Replacements in a minibinder against an uncharacterized Methanosarcina barkeri protein

The target is the uncharacterized protein in the nifH2 5' region of Methanosarcina barkeri.

Target sequence: MIPEASYDVVVVGAGPAGSTAAMYAAKNGASVLLLDKKREIGSPIQCAGFLPDASEVQALLREAMLPDTLKNYPDSCVLQRIDNQRIFTPNCNIKEFAVRGAVLDRCRYDQFLAEQAARAGAELMIKTRVTKIEGTTVETSGVFGKYRIKAKAIIGADGPNSLVAKSKGLALTSGSRETRLLSNTR

Starting binder sequence: DEEYPIMTVYLKWKDEDGENEEGYFMKAAKSKDDEDRVKKRAKRFADEAKKRGVDAKLKESNPKDGKSKWLN

In silico complex, binder last:
Amino acid sequence: MIPEASYDVVVVGAGPAGSTAAMYAAKNGASVLLLDKKREIGSPIQCAGFLPDASEVQALLREAMLPDTLKNYPDSCVLQRIDNQRIFTPNCNIKEFAVRGAVLDRCRYDQFLAEQAARAGAELMIKTRVTKIEGTTVETSGVFGKYRIKAKAIIGADGPNSLVAKSKGLALTSGSRETRLLSNTR
Amino acid sequence: DEEYPIMTVYLKWKDEDGENEEGYFMKAAKSKDDEDRVKKRAKRFADEAKKRGVDAKLKESNPKDGKSKWLN
């Protein structure tokens, strides 16, 4: 019953990348299930992250369509407004330049992004671990026990040791904020 | 561009970490016709939790003013 037996898209990991992917998939009419194994989105609390103002990003990426959530997020996510940035060069010099932006509370920002996915129509379930992926079937374990869910597409956004990526023969070695999309799981 | 309330089911349970209460399930309607379905789905989730001995509370959050309403 909850979750349903099948979804168009199952997103594993409700961090910024996963929540944003879920939001846009739901906006395009897909049935979306967004899962996270943690008790609380944005936990544990990480170091605050700098997010440049959308105008700064747009100036660098003139042809890009920026996500709405880069432009619009609550003031409650902001720890500090910044108008300068320092870069330490390999020669130990300091360069300063004007870059407007905000240092964000990542816990609150991650929660805001997950809420935007829900508003777009995605279903979010926390404390639900993906235990196995077999073809188009995702096995999960949560508060109500185990479920098997059919998915047309499975998006792994749960970090560099992603079960989704490993189950498809992909290994994420960079450890960056990016997660590889597996589009051939249907 | 209408935003509809988010239905959140809060579960309260005990485990090795102690007592917990978290927003476990969230969903918003995509249209006015969908509101009733979403409320019923969230209520059914909360009822299933109660059958299993998990305390559950249902919250409706208004997107336009941020105010929330507990339904049980």

All structures and changes in binding described here are computer predictions, not laboratory measurements.

Round 1 makes two replacements in the binder, E3Y and K27N. Glu3, in a loop, grazes the target's Arg119, while Lys27, on the second strand, forms a salt bridge with target Glu123 and a hydrogen bond to the backbone of target Gly121. The variant ranks about level with the starting design, which is kept. Tyr3 lies against Arg119, and the shorter, neutral Asn27 gives up both polar links. A gain may offset a loss, or neither change may matter much.

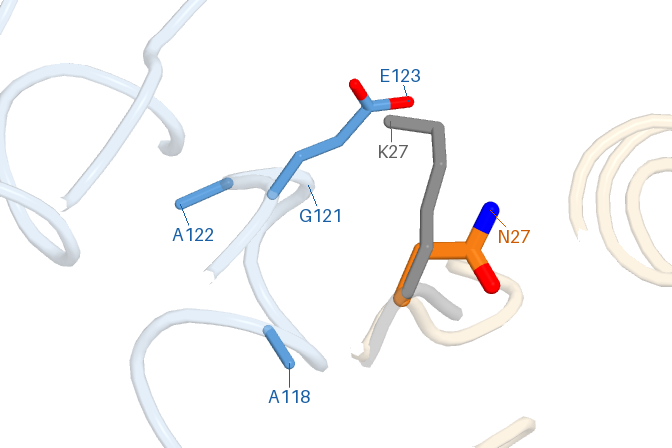
K27N is shown with the old side chain in gray, the new one in orange, and target Ala118, Gly121, Ala122 and Glu123 in blue. Dashes in these pictures mark polar contacts in a single prediction; the text goes by what most predictions agree on, which may be fewer bonds.

Round 2 tries F45L on the binder's first helix, where Phe45 rests on a hydrophobic patch made of target Ile2, Met125 and Phe144. The prediction hardly moves, and Phe45 stays. Leu45 reaches only Ile2, but the binder's Tyr24 now meets Phe144 and its Phe25 meets Met125, so these neighbors may cover for the missing ring.

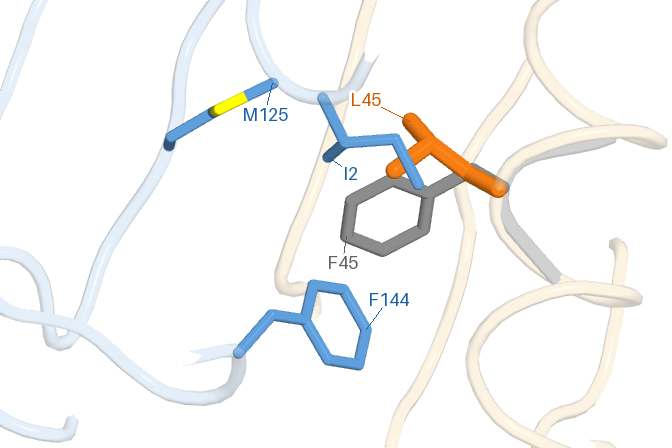
F45L is shown beside target Ile2, Met125 and Phe144.

Round 3 makes I6K on the first strand, where Ile6 lies against the target's Glu115 and Arg119. This design ranks higher and becomes the best design so far. Lys6 forms a salt bridge with Glu115, and another appears between binder Asp15 and target Lys127. A positive side chain probably suits the acidic Glu115 better than a purely hydrophobic one does.

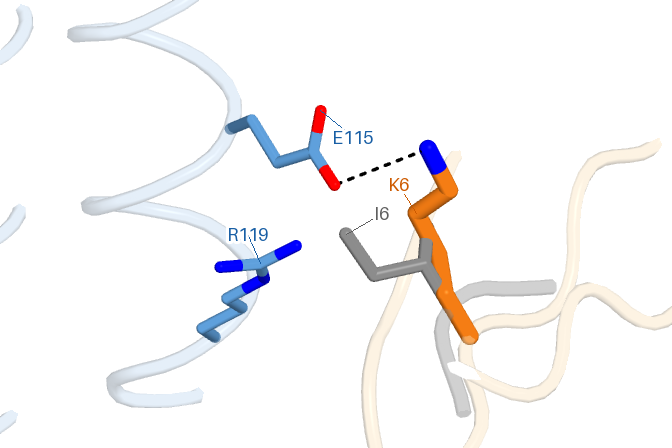
I6K is shown with target Glu115 and Arg119.

Round 4 tests A28Q on the second strand, where the small Ala28 touches target Arg119. The variant comes out behind in the prediction and is dropped. Gln28 contacts both Ala118 and Arg119 on the target, but the bridge from binder Lys6 to target Glu115 disappears. The longer side chain may disturb how this design sits against the target helix.

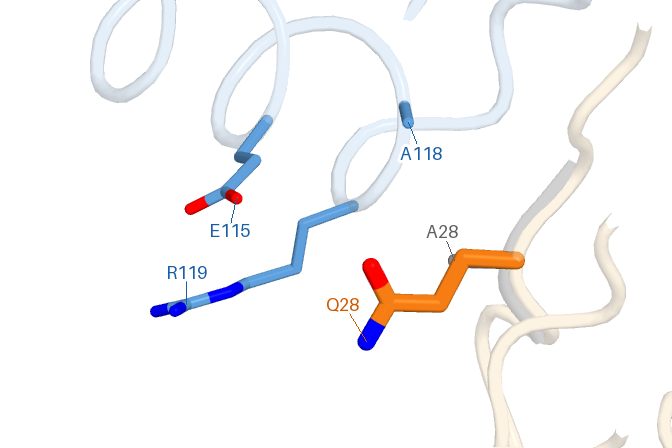
A28Q is shown near target Glu115, Ala118 and Arg119.

Round 5 combines D15E, N20G and R41V. On the binder's strands, Asp15 pairs with target Lys127 and Asn20 hydrogen-bonds to target Arg39, while Arg41 on its helix bridges to target Glu4 and Glu123. The ranking is essentially unchanged, and none of the three is kept. The binder shifts on the target, leaving Glu15 just brushing target Gly142, Val41 just brushing Glu123, and Gly20 without a lasting partner. The lost polar links seem dispensable, perhaps because new contacts, such as binder Trp13 with Gly142, compensate.

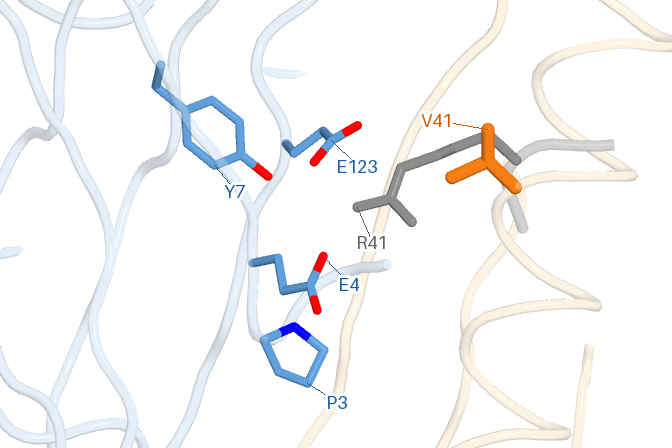
R41V is shown with target Pro3, Glu4, Tyr7 and Glu123.

Round 6 brings M26L, F45D and V54I. Met26, on the second strand, touches target Leu124 and pairs with it backbone to backbone. The binder's Phe45 covers target Ile2, Met125 and Phe144, and its loop residue Val54 meets target Val143 and Phe144. The design ranks far lower and is discarded. The binder can no longer be placed reliably, so there are no new contacts to read. A charged aspartate in the hydrophobic patch is a plausible cause, though the other two replacements could contribute.

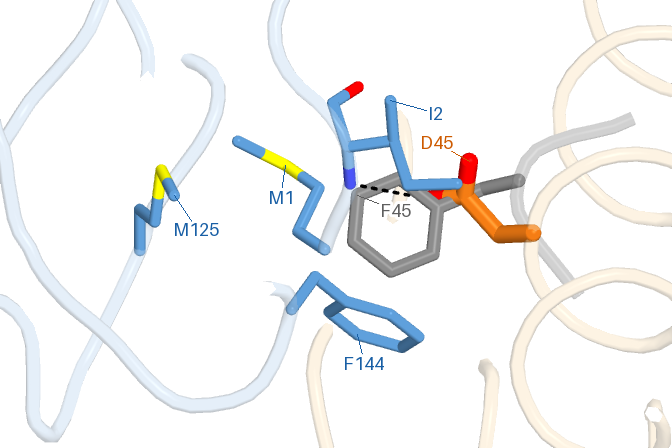
F45D is shown among target Met1, Ile2, Met125 and Phe144.

Round 7 makes N20Q, A28W and R44L. In the binder, Asn20 hydrogen-bonds to target Arg39, Ala28 touches target Arg119, and Arg44 on the helix forms a salt bridge with target Glu4. The prediction puts this variant far behind, and it is set aside. No trustworthy arrangement of the complex emerges. Tryptophan may be too bulky beside the target helix, and leucine cannot keep the salt bridge, but the effects cannot be separated.

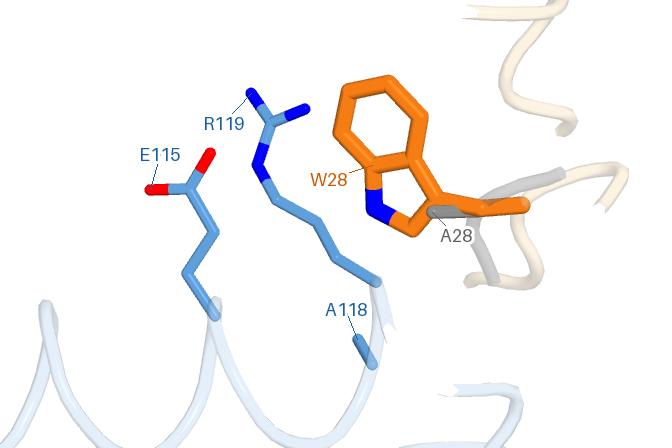
A28W is shown next to target Glu115, Ala118 and Arg119.

Round 8 introduces three lysines, E3K, R41K and R52K. The binder's Glu3 now pairs with target Arg119, and Arg41 with target Glu4 and Glu123, while Arg52 on the helix leans on target Phe144 and hydrogen-bonds to target Tyr147. The result is about even with the best design so far, which stands. Lys41 keeps the bridge to Glu123 and Lys52 stays on Phe144, so lysine seems to do much of arginine's job. Lys3 puts a positive charge near Arg119, at no evident cost in this combination.

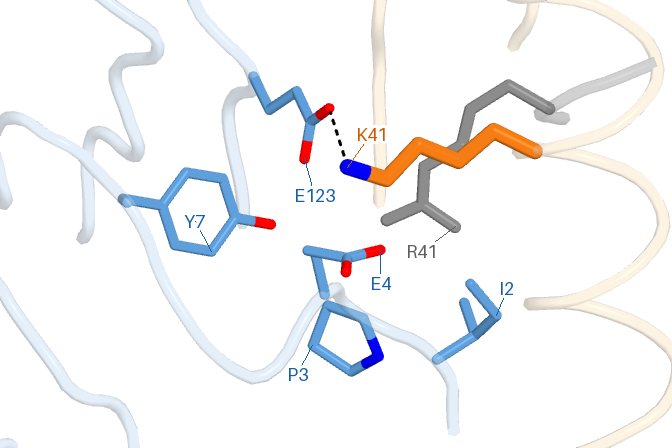
R41K is shown with target Ile2, Glu4, Tyr7 and Glu123.

Round 9 pairs K30T with K40E. Lys30, in a binder loop, touches target Ala120 and Gly121, whereas Lys40 on the helix has no consistent contact with the target. The pair comes out ahead, and both replacements join I6K. Thr30 touches only Ala120, Glu40 also stays clear of the target, and binder Tyr24 gains a hydrogen bond to the backbone of target Lys127. These small changes do not clearly explain the improvement.

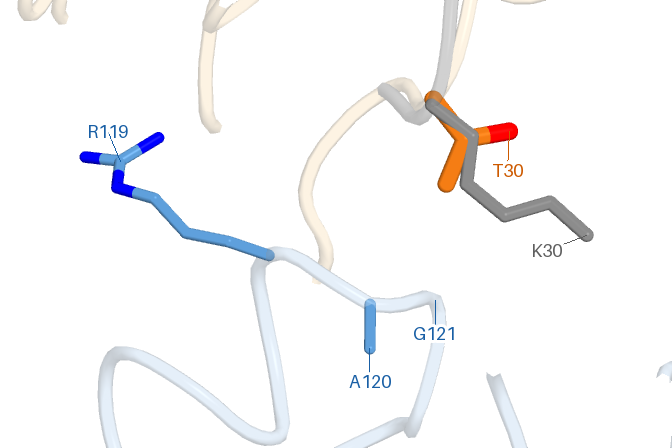
K30T is shown beside target Arg119, Ala120 and Gly121.

Round 10 tries E2P, M7L and L11F. The binder's loop residue Glu2 and first-strand Met7 have no regular target partner, while Leu11, on that same strand, contacts target Phe144. The variant probably ranks lower and is not carried forward. Phe11 meets target Val143 instead, and binder Tyr24, Thr30 and Val54 lose touch with target Met125, Ala120 and Phe144, respectively. Looser packing could account for a decline, but no single replacement can be blamed.

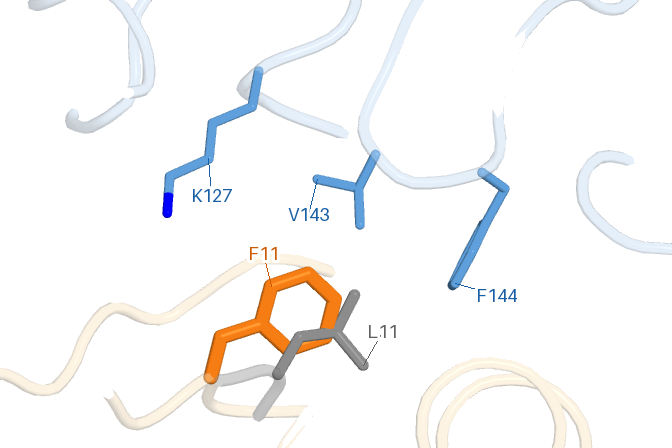
L11F is shown with target Lys127, Val143 and Phe144.

Round 11 makes E22Y, F45M and A49L. Glu22, on the second strand, lies against target Arg39 and Ile126. On the binder's helix, Phe45 covers its hydrophobic patch and Ala49 touches target Phe144. This design falls far behind in the prediction and is dropped. Met45 keeps the same partners, Tyr22 adds target Lys127 and Leu49 adds target Val143, yet binder Leu11 loses Phe144 and binder Trp13 loses Val143. The larger residues at 22 and 49 may crowd the first strand away from this target loop.

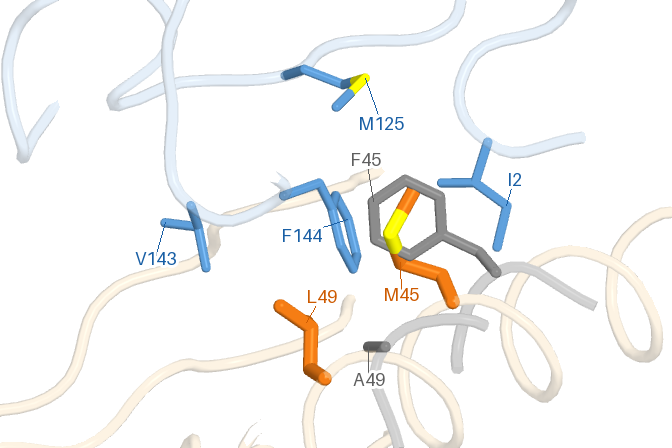
F45M and A49L are shown with target Ile2, Met125, Val143 and Phe144.

Round 12 combines L11F with E21Q and S61F. Binder Leu11 touches target Phe144, while Glu21 and Ser61, on the second and third strands, make no persistent target contact. The variant ranks higher, and all three replacements are kept. Phe11 again meets target Val143, Gln21 hydrogen-bonds to target Lys127, and Phe61 remains off the interface. Binder Trp13, Phe25 and Phe45 also gain contacts with target Gly142, Met125 and Pro3, respectively. The new hydrogen bond and adjusted packing may both help. Since L11F is also part of the probable decline in round 10, it cannot take the credit alone.

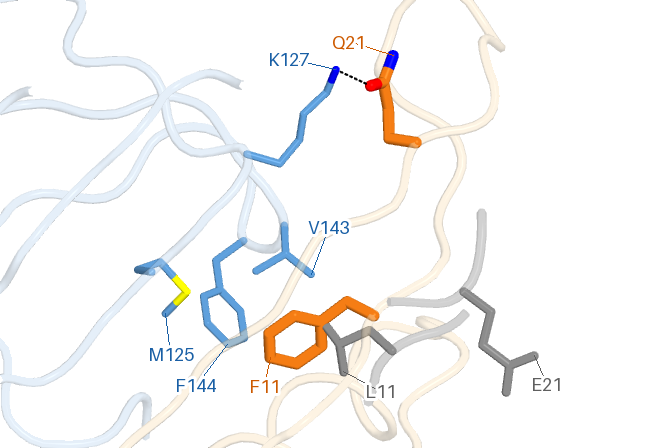
L11F and E21Q are shown with target Met125, Lys127, Val143 and Phe144.

Round 13 tests E3K, Y4G and F45V. The binder's Glu3 bridges to target Arg119, its loop neighbor Tyr4 has no stable partner, and Phe45 sits on target Pro3, Met125 and Phe144. The variant comes out neither ahead nor behind, so nothing is adopted. Lys3 only skims Arg119, Gly4 makes a backbone hydrogen bond to it, and Val45 touches target Met1. Binder Phe11 picks up Met125, again suggesting that nearby aromatic residues can make up for a smaller hydrophobic side chain at 45.

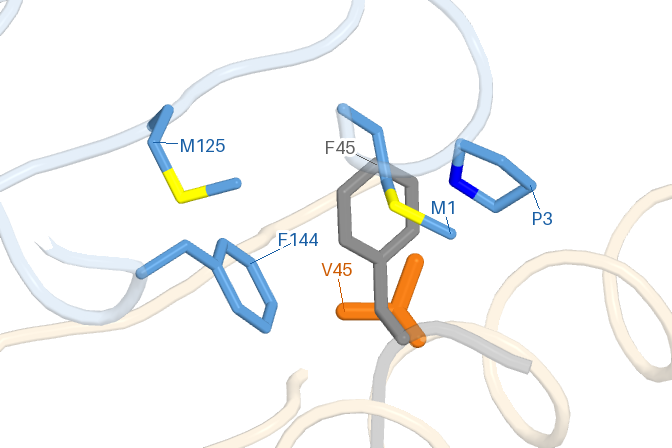
F45V is shown among target Met1, Pro3, Met125 and Phe144.

Round 14 makes E48M on the helix, where Glu48 lies against target Met1, Ile2 and Phe144. The ranking holds steady, and Glu48 remains. Met48 contacts target Ile2, Pro3 and Phe144, while binder Phe45 loses Pro3 and binder Arg52 loses Ile2. Methionine suits this nonpolar surface, but it appears to redistribute the packing more than add to it.

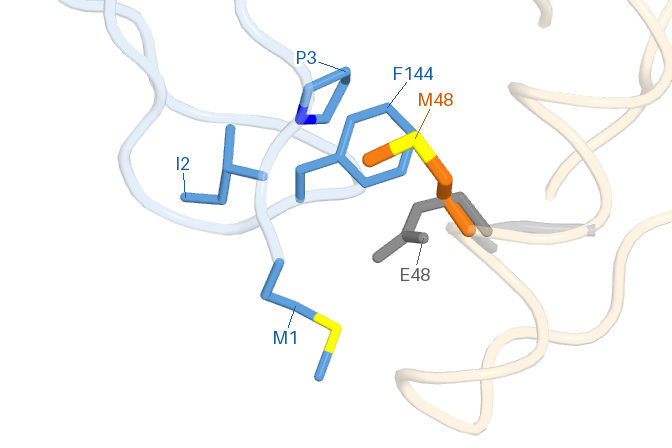
E48M is shown with target Met1, Ile2, Pro3 and Phe144.

Round 15 applies A28Q to the best design so far, in which Ala28 makes only glancing contact with target Ala118 and Arg119. The two designs rank about the same, and alanine is retained. Gln28 rests against Arg119 and hydrogen-bonds to its backbone, while binder Lys6 again loses its bridge to target Glu115. The new bond, not seen in round 4, may offset that loss here.

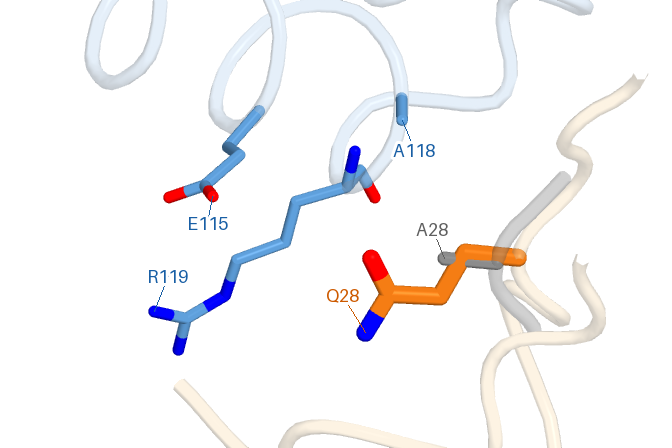
A28Q is shown alongside target Glu115, Ala118 and Arg119.

Round 16 makes F25K, R41K and R52K. Phe25, on the second strand, lies over target Glu123 and Met125. Binder Arg41 bridges to Glu123 and hydrogen-bonds to the target's Tyr7 and Glu4 backbone, and binder Arg52 touches target Ile2 and Phe144. The variant ranks lower and is not kept. Lys25 now pairs with Glu123, Lys41 pairs with Glu4, and Lys52 keeps only Phe144, while binder Lys27 loses its own bridge to Glu123. Because R41K and R52K are tolerated in round 8, suspicion falls on losing the ring over Met125, although that round starts from a different design.

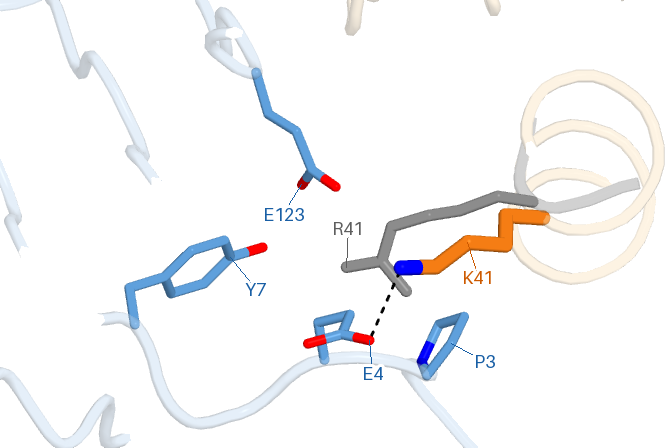
R41K is shown near target Pro3, Glu4, Tyr7 and Glu123.

The best design overall is the one from round 12, carrying I6K, L11F, E21Q, K30T, K40E and S61F. It ranks far higher than the starting design, and its interface is predicted with confidence.

Final binder sequence: DEEYPKMTVYFKWKDEDGENQEGYFMKAATSKDDEDRVKERAKRFADEAKKRGVDAKLKEFNPKDGKSKWLN

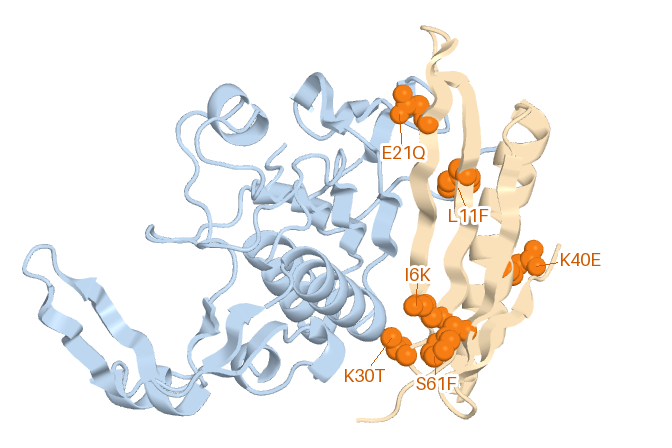
The whole final complex is shown with the target in pale blue, the binder in pale orange, and the side chains that differ from the start as orange spheres.

Against this target, the predictions favor a binder whose second strand pairs with a target strand, through backbone hydrogen bonds from Tyr24 and Met26 to target Ile126 and Leu124. Around that pairing they favor hydrophobic cover, with binder Phe25 and Phe45 on target Met125, binder Phe11, Trp13 and Val54 on target Val143, and binder Phe45 and the small Ala49 on target Phe144. Position 45 also tolerates leucine or valine in the designs tried. At the polar edges, the clearest predicted gain is a lysine at binder position 6, facing target Glu115. Binder Gln21, facing target Lys127, and Thr30 are favored only as parts of combinations, while the bridges from binder Lys27 and Arg41 to target Glu123 each appear replaceable.

The predictions count against combinations that put a charge at binder position 25 or 45, or add bulk at 28 or at 22 and 49 together, although the individual causes remain inferences. Even glutamine at 28 is neutral at best. A larger side chain that touches more of the target brings no predicted benefit in itself, so it is worth checking which contacts its neighbors lose.